Shaping a minibinder against a GIY-YIG domain-containing protein

The site on this GIY-YIG domain-containing protein posed a problem of mixed chemistry. Arginines, lysines and glutamates lay among tyrosines and small nonpolar patches, and a binder covering such a surface has to compensate for the water it strips from charged and polar groups. The starting design was a helical minibinder of 83 residues.

Target sequence: MDHKAYMYVLECRDGSYYTGYTTDMKRRLAVHNSGKGAKYTRARLPVKLIYAQGFASKEEAMSAEALLKRKKRPQKERFLSENQDRNLLILNENQRSN

Starting binder sequence: SEEIKEAMEYAKKRHKLIPKLAKKEAKKYGVEFMEAAKFIINEAFSDAMDENTSIYGMSEKELYNYVLGYIENNKEFYKELFQ

Predicted starting complex, target first:
């Protein structure tokens, strides 16, 4: 299924999490690691993509970003553990190993 | 559920405001491509949210002014992205 947009989570060099929104995950990750991304991640390079979830609309992805950004670290970790079945990194890794 | 409604209302306001703010900032910095300006404004919304999660409850007018002011307060960073 094609997605219009994504909410994603990066792990920064200092171990902190950054929640973001994009319509193009590959380009967005490259932007972050080139030092042209968000202010938060630019100070904490390199970053590693640890979660990505697709949505049918931009507004749904923006809403998901907003909800996750509001959570404290334990709540973010709970969200990630509970939603691994939607994690495109897991699905893409399975495709690659096949 | 109230948190979910608030987040969706914020997302609708953000989506509506991005082209308005992009047009304003693109003129300010001489950016020729509107899609590049929209990309940078979208980043500014995310940056502002990281620093102040209360923006979810702002009216559309309050949110517009808040993000515009956020960009000005961080003008060296955003100037670099537009240039």
């Amino acid at each position: 299924m094609d997605h219009k947009a994504y909410m994603y989570v990066l792990e920064c060099r200092d171990g902190s999490y950054y929640t973001g929104y994009t319509t193009d995950m590959k380009r967005r990750l490259a932007v972050h690691n080139s030092g042209k991304g968000a202010k938060y991640t630019r100070a904490r390079l390199p970053v590693k993509l640890i979660y990505a979830q697709g949505f049918a609309s931009k507004e749904e992805a923006m809403s998901a970003e907003a909800l996750l950004k509001r959570k404290k670290r334990p709540q973010k970790e709970r969200f990630l553990s509970e939603n691994q079945d939607r994690n495109l990194l897991i699905l893409n890794e399975n495709q690659r190993s096949n | 559920s109230e948190e979910i409604k608030e987040a969706m209302e914020y997302a609708k306001k953000r989506h509506k405001l991005i082209p308005k703010l992009a047009k304003k900032e693109a003129k300010k910095y001489g950016v020729e491509f509107m899609e590049a300006a929209k990309f940078i404004i979208n980043e500014a919304f995310s940056d502002a949210m990281d620093e102040n999660t209360s923006i979810y409850g702002m009216s559309e007018k309050e949110l517009y002014n808040y993000v515009l002011g956020y960009i000005e307060n961080n003008k060296e960073f955003y100037k670099e992205l537009f240039q």

All structures and binding effects described here were predicted by computation, and none was measured. Each mutant was made from, and compared with, the best design so far, called the parent. Swaps always refer to the binder.

The first mutant, Y56I, came out ahead in the prediction and became the parent. The tyrosine in helix 3 had rested against target A66 and R70 and hydrogen-bonded to the backbone of A66. Isoleucine gave up that bond but kept the packing, which suggested that a compact nonpolar side chain was enough here.

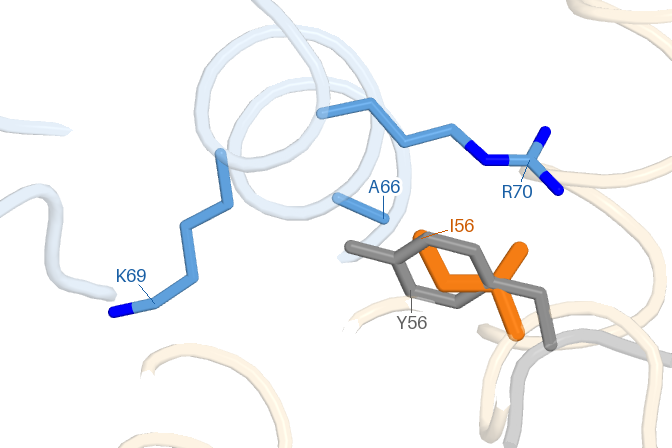
Y56I beside target A66, K69 and R70, with the old side chain in gray, the new one in orange and target residues in blue. Here and below, any dashes link polar atoms that lie close in one sampled model; the discussion ignores those that don't recur across predictions.

With A7N/E43Y/M49D, computed binding went down sharply. Tyrosine at 43 lay against target R28, V31, K36 and G37 but could not keep the glutamate's salt bridge to R28. Aspartate at 49 traded methionine's packing for salt bridges to target K69 and R70, while approaching the like charge of E65. Asparagine at 7 touched target A66 in place of S63. Any of the three could have contributed.

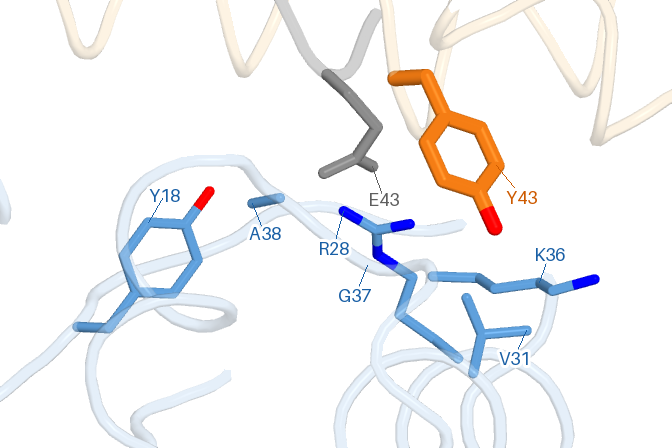
E43Y among target R28, V31, K36 and G37.

I4W/T53E ranked far lower than the parent. Binder I4 had only grazed target S63 and L67, while T53, in helix 3, had leaned on target R70. The mutant could not be placed reliably on the target, so its contacts offered no explanation.

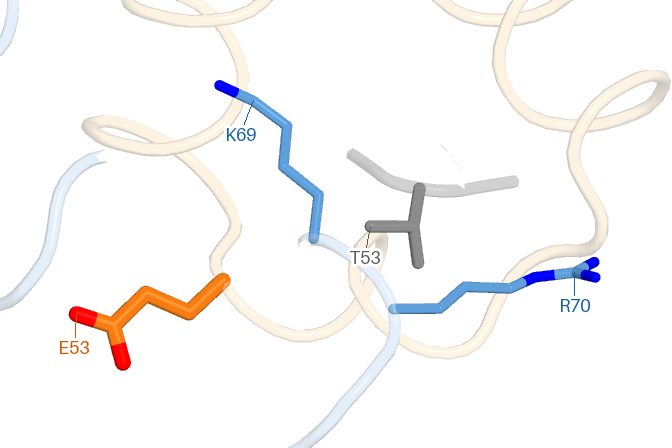
T53E, laid onto the parent's pose, near target K69 and R70.

Predicted affinity fell steeply for E6D/D50S. Aspartate, one carbon shorter than glutamate, lost the salt bridge from position 6 to target R70. Serine at 50 touched target Y18 and Y40 instead of K69. The binder also shifted, and its A7 and Y10 lost their packing, so a loosened helix 1 may have been part of the cost.

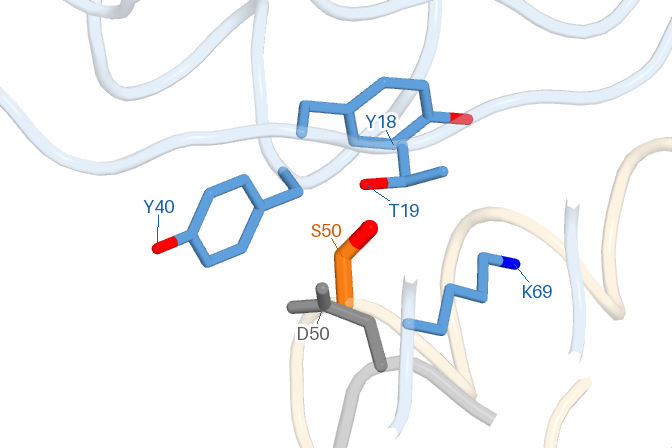
D50S with target Y18, Y40 and K69.

The single swap S46W scored far below the parent. The serine in helix 2 had hydrogen-bonded to target E65. Tryptophan also did so and reached target Y21 and R28, but binder N42 lost its contact with Y21. The large ring probably crowded a space suited to a small residue, a reminder that added contacts need not mean a better fit.

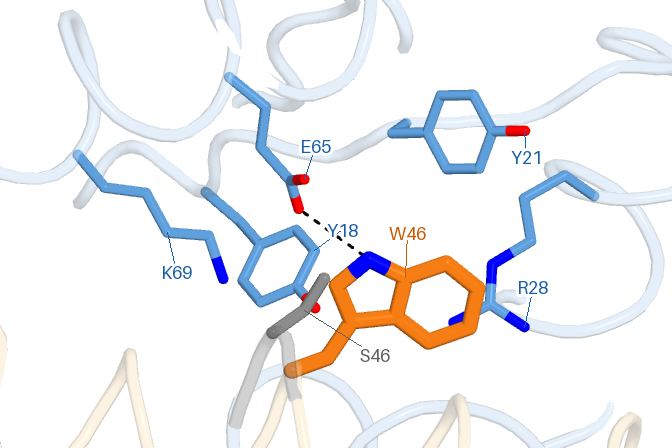
S46W amid target Y21, R28 and E65.

E43R/D50P/F77Y came out behind in the prediction. Arginine at 43 hydrogen-bonded to the backbone of target K36 and G37, but put a positive charge beside R28 where a salt bridge had been. Proline, which tends to strain helices, left position 50 scarcely in contact with target K69. Tyrosine at 77 kept the packing against target K39 and R42 and added a backbone hydrogen bond with R42. Repulsion and strain were both plausible costs.

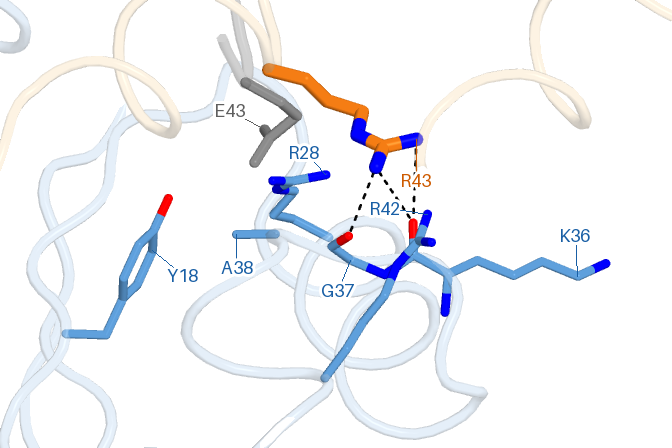
E43R near target R28, K36 and G37.

For E3W/E43H/Y70D, computed binding went far down. In the parent, E3 had lain against target L67, E43 had paired with target R28, and Y70 had brushed target K39. Mostly neutral histidine would be a weak partner for arginine, but no dependable model of this complex emerged, leaving the cause open.

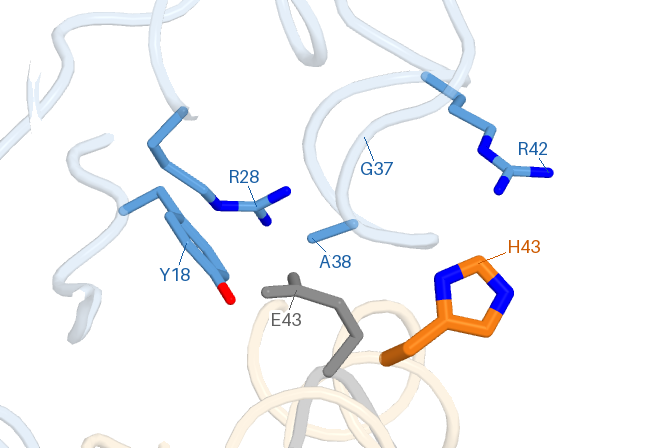
E43H, superimposed on the parent's pose, near target Y18, R28 and A38.

The mutant Y10G/F39L/N42M ranked much lower. Glycine removed the ring that had covered target A66 and may also have made helix 1 less stable. In helix 2, leucine at 39 touched target R27 instead of R28, and methionine at 42 kept contact with target Y21 while adding T23. Their separate effects could not be told apart.

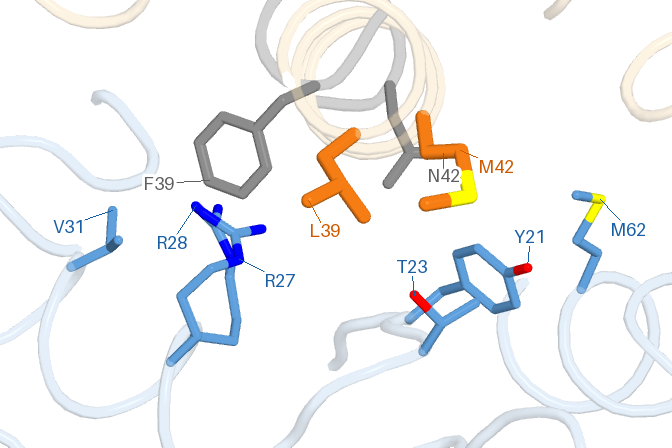
F39L and N42M facing target Y21, T23, R27 and R28.

Predicted affinity rose with M49L/D50Q, and both swaps were carried forward. Leucine sat against target E65, A66 and K69, just as methionine had. Glutamine at 50 kept the aspartate's contact with target K69 and extended to Y18 and Y40. A longer, neutral side chain may have spanned the lysine and tyrosines better, though leucine's strong preference for helices could also have helped.

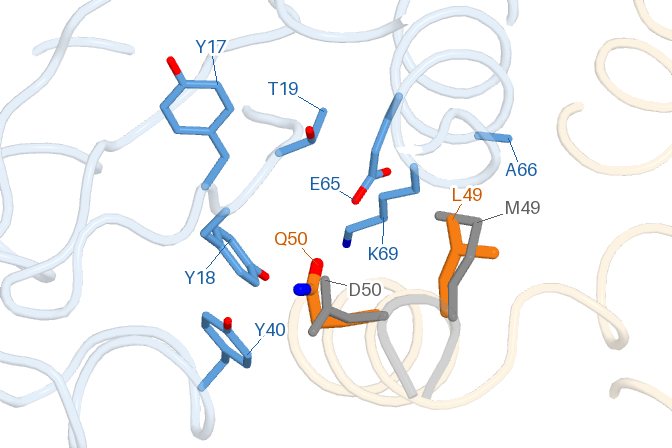
M49L and D50Q with target Y18, Y40, E65, A66 and K69.

I4E/F33D/F39E scored above that parent and replaced it. Phenylalanine at 39 had only skimmed target R27 and R28, whereas glutamate formed salt bridges with both. Nearby, binder N42 gained a hydrogen bond to the backbone of target Y21 and binder E43 one to target Y18, although binder E51 lost its salt bridge to target K39. Position 4 stayed marginal, and loop position 33 had no steady contact before or after. Charge pairing at 39 was the likeliest explanation, but that swap was not tested alone.

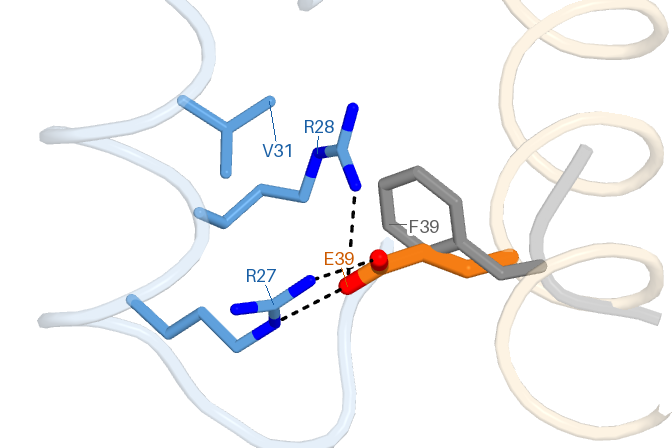
F39E beside target R27, R28 and V31.

A7L/M8L/Q50F came out far behind in the prediction. Leucine at 7 added contact with target A66, but leucine at 8 largely gave up methionine's packing on target E59 and E60, and binder A11 parted from target S63. Phenylalanine at 50 kept glutamine's packing partners but lost the hydrogen bond to the backbone of target Y17 seen in this parent. Poorer seating of helix 1, the missing bond, or both may have mattered.

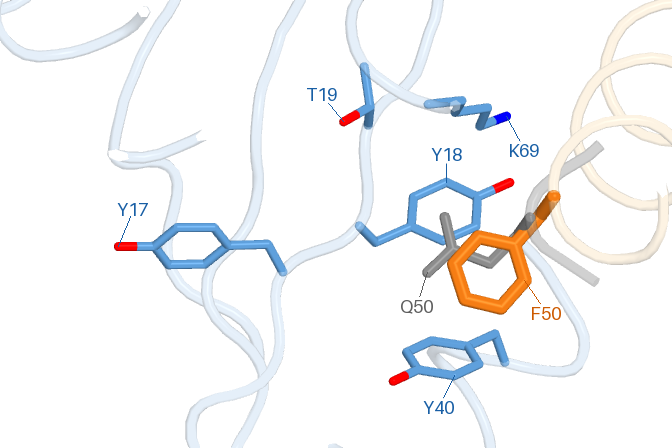
Q50F among target Y17, Y18, Y40 and K69.

Computed binding went down with M8A/E39R/N74S. Reversing the charge at 39 removed the salt bridges to target R27 and R28 and set a positive group near R27. Alanine at 8 no longer reached target E59 and E60, while serine at 74 preserved asparagine's hydrogen bond to target K39. The contacts therefore pointed toward the first two swaps.

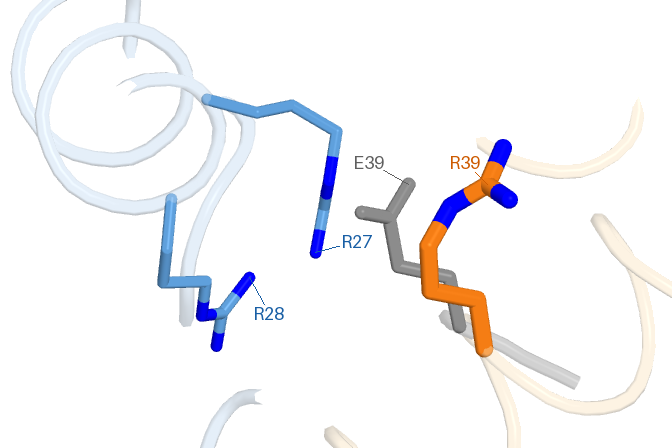
E39R opposite target R27 and R28.

M8L/E43D/K75E ranked lower than the parent. Aspartate at 43 held the salt bridge to target R28 but lost glutamate's hydrogen bond to Y18 and its packing on Y18, R28 and A38. Binder E39 also let go of target R28. Leucine at 8 again made only glancing contact, and position 75 had no steady partner either way. Reach, as well as charge, seemed to count at 43.

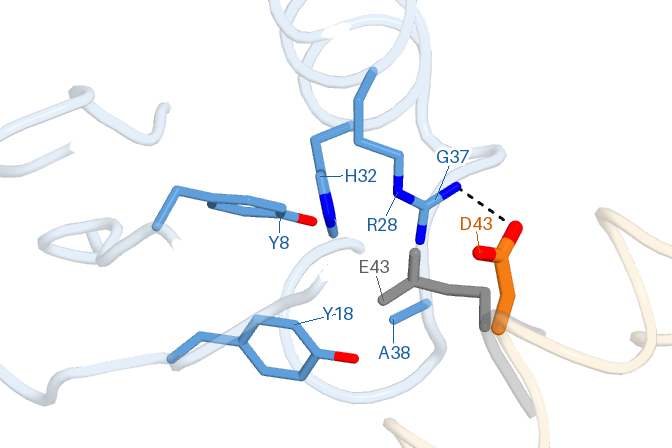
E43D with target Y18, R28 and A38.

With H15A/E43F, predicted affinity fell. Alanine at 15 still touched target E59 and M62 but lost histidine's hydrogen bond to E59 and its contact with K58. Phenylalanine at 43 spread over target R28, V31, G37 and A38, with neither the salt bridge nor the bond to Y18. As with tyrosine earlier, a ring appeared to be a poor substitute for the carboxylate.

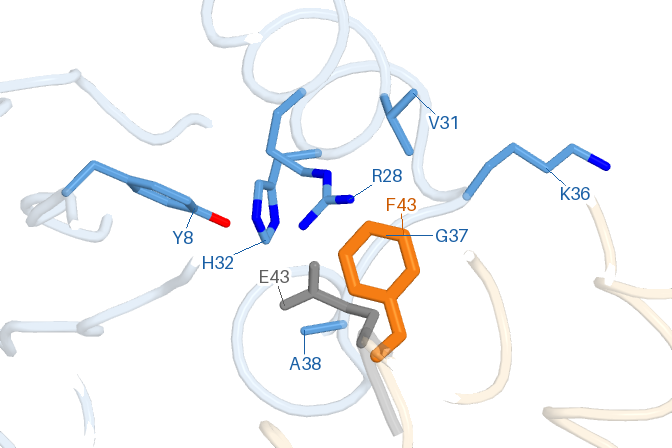
E43F against target R28, V31, G37 and A38.

The pair E43D/Y70F scored below the parent. Aspartate again kept only the salt bridge to target R28. Removing the hydroxyl at binder position 70 ended a faint contact with target K39. Because that contact had been so slight, the shortened acid was the more likely cause.

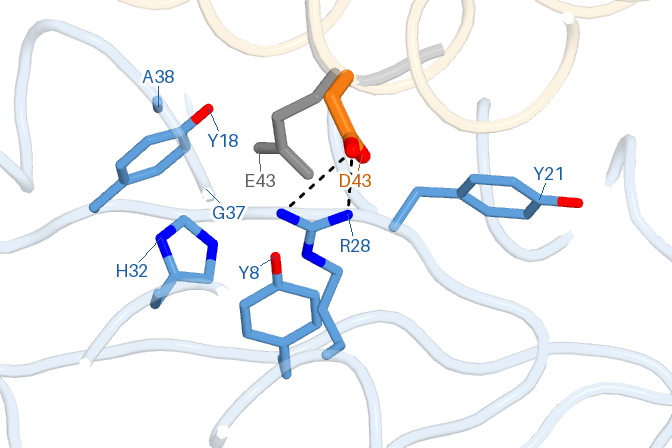
E43D near target Y18, Y21, R28 and A38.

H15P/E43D/K75E came out behind in the prediction. Proline at 15 touched only target M62 and may have distorted helix 1. Aspartate at 43 stayed paired with target R28 but lacked the bond to Y18, and binder E39 lost its own bridge to R28. Position 75 remained unengaged. Every mutant carrying E43D had ranked lower, though always in company with other swaps.

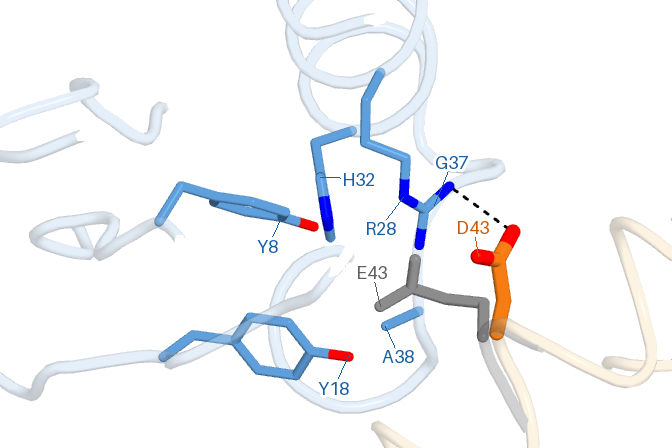
E43D alongside target Y18, R28, H32 and A38.

H15L/P19E/K79R left computed binding about the same, and the parent was kept. Leucine matched histidine's packing against target K58, E59 and M62 without its hydrogen bond to E59. Binder positions 19 and 79 made no lasting target contact in either form. The histidine's bond thus appeared dispensable.

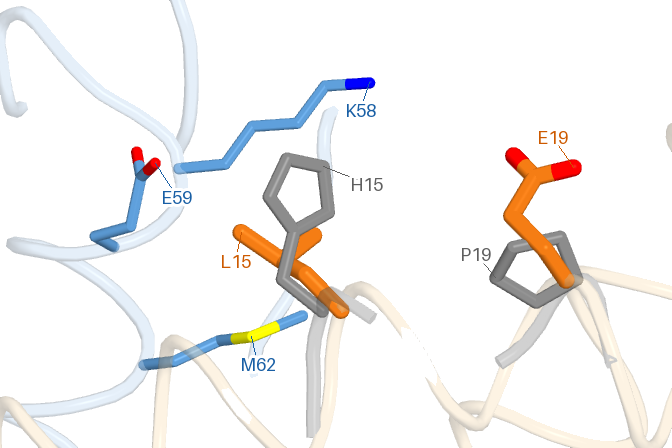
H15L and P19E with target K58, E59 and M62.

H15E alone ranked about level with the parent, which again stayed. Glutamate lost the histidine's packing and hydrogen bond and sat near the like charge of target E59. The contacts did not explain this tolerance, and position 15 may simply have contributed little.

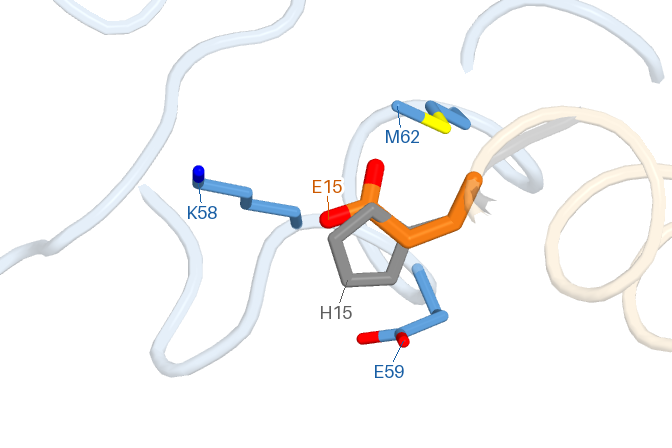
H15E next to target K58, E59 and M62.

For E6P/E39K/D47H, predicted affinity fell a long way. Proline at 6 removed the salt bridge to target R70. Lysine at 39 exchanged the bridges to target R27 and R28 for a like charge near R27. Binder D47 had hydrogen-bonded to the backbone of target K39 and Y40 and shared a backbone hydrogen bond with target Y18, whereas histidine merely rested on target A38. With polar links lost at every edited position, no single swap could be blamed.

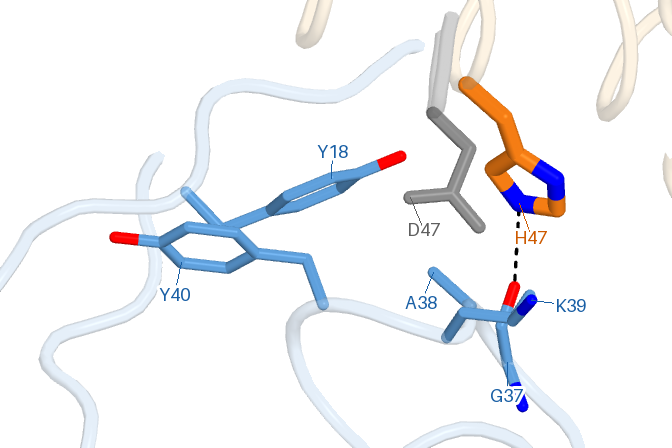
D47H beside target Y18, A38, K39 and Y40.

The best design overall was the parent carrying I4E/F33D/F39E/M49L/D50Q/Y56I. It ranked far higher than the start, and its interface was predicted with confidence.

Final binder sequence: SEEEKEAMEYAKKRHKLIPKLAKKEAKKYGVEDMEAAKEIINEAFSDALQENTSIIGMSEKELYNYVLGYIENNKEFYKELFQ

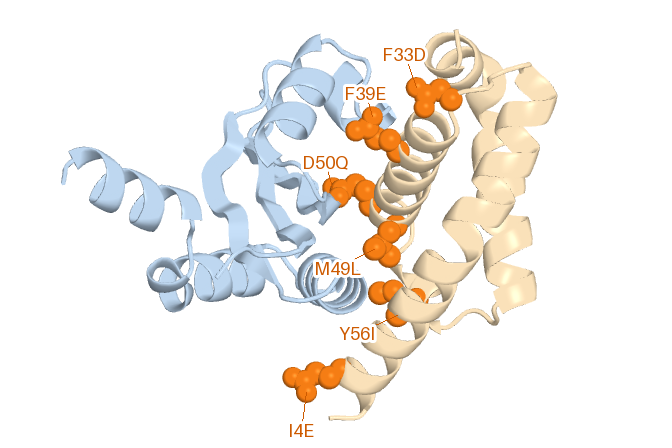
The whole final complex, with the target in pale blue, the binder in pale orange and side chains that differ from the start as orange spheres.

Taken together, the predictions favored a binder whose helix 2 met the target's charged and polar groups at the right length. That meant glutamate at 39 for target R27 and R28, glutamate at 43 for target R28 and Y18, a small serine at 46 for target E65, aspartate at 47 for the backbone of target K39 and Y40, and glutamine at 50 between the target's tyrosines and K69. Leucine at 49 and isoleucine at 56 supplied nonpolar cover around target A66. Helix 1 kept E6 paired with target R70, and A7, M8 and Y10 seated along the opposing helix, while position 15 tolerated leucine or glutamate.

The predictions disfavored bulk at 46, along with mutants that put positive charge at 39 or 43, a ring or a shorter acid at 43, or proline or glycine in the contacting helices. Most of those swaps were made in combination, so the preferences for a small residue at 46 and isoleucine at 56 rested on the most direct evidence.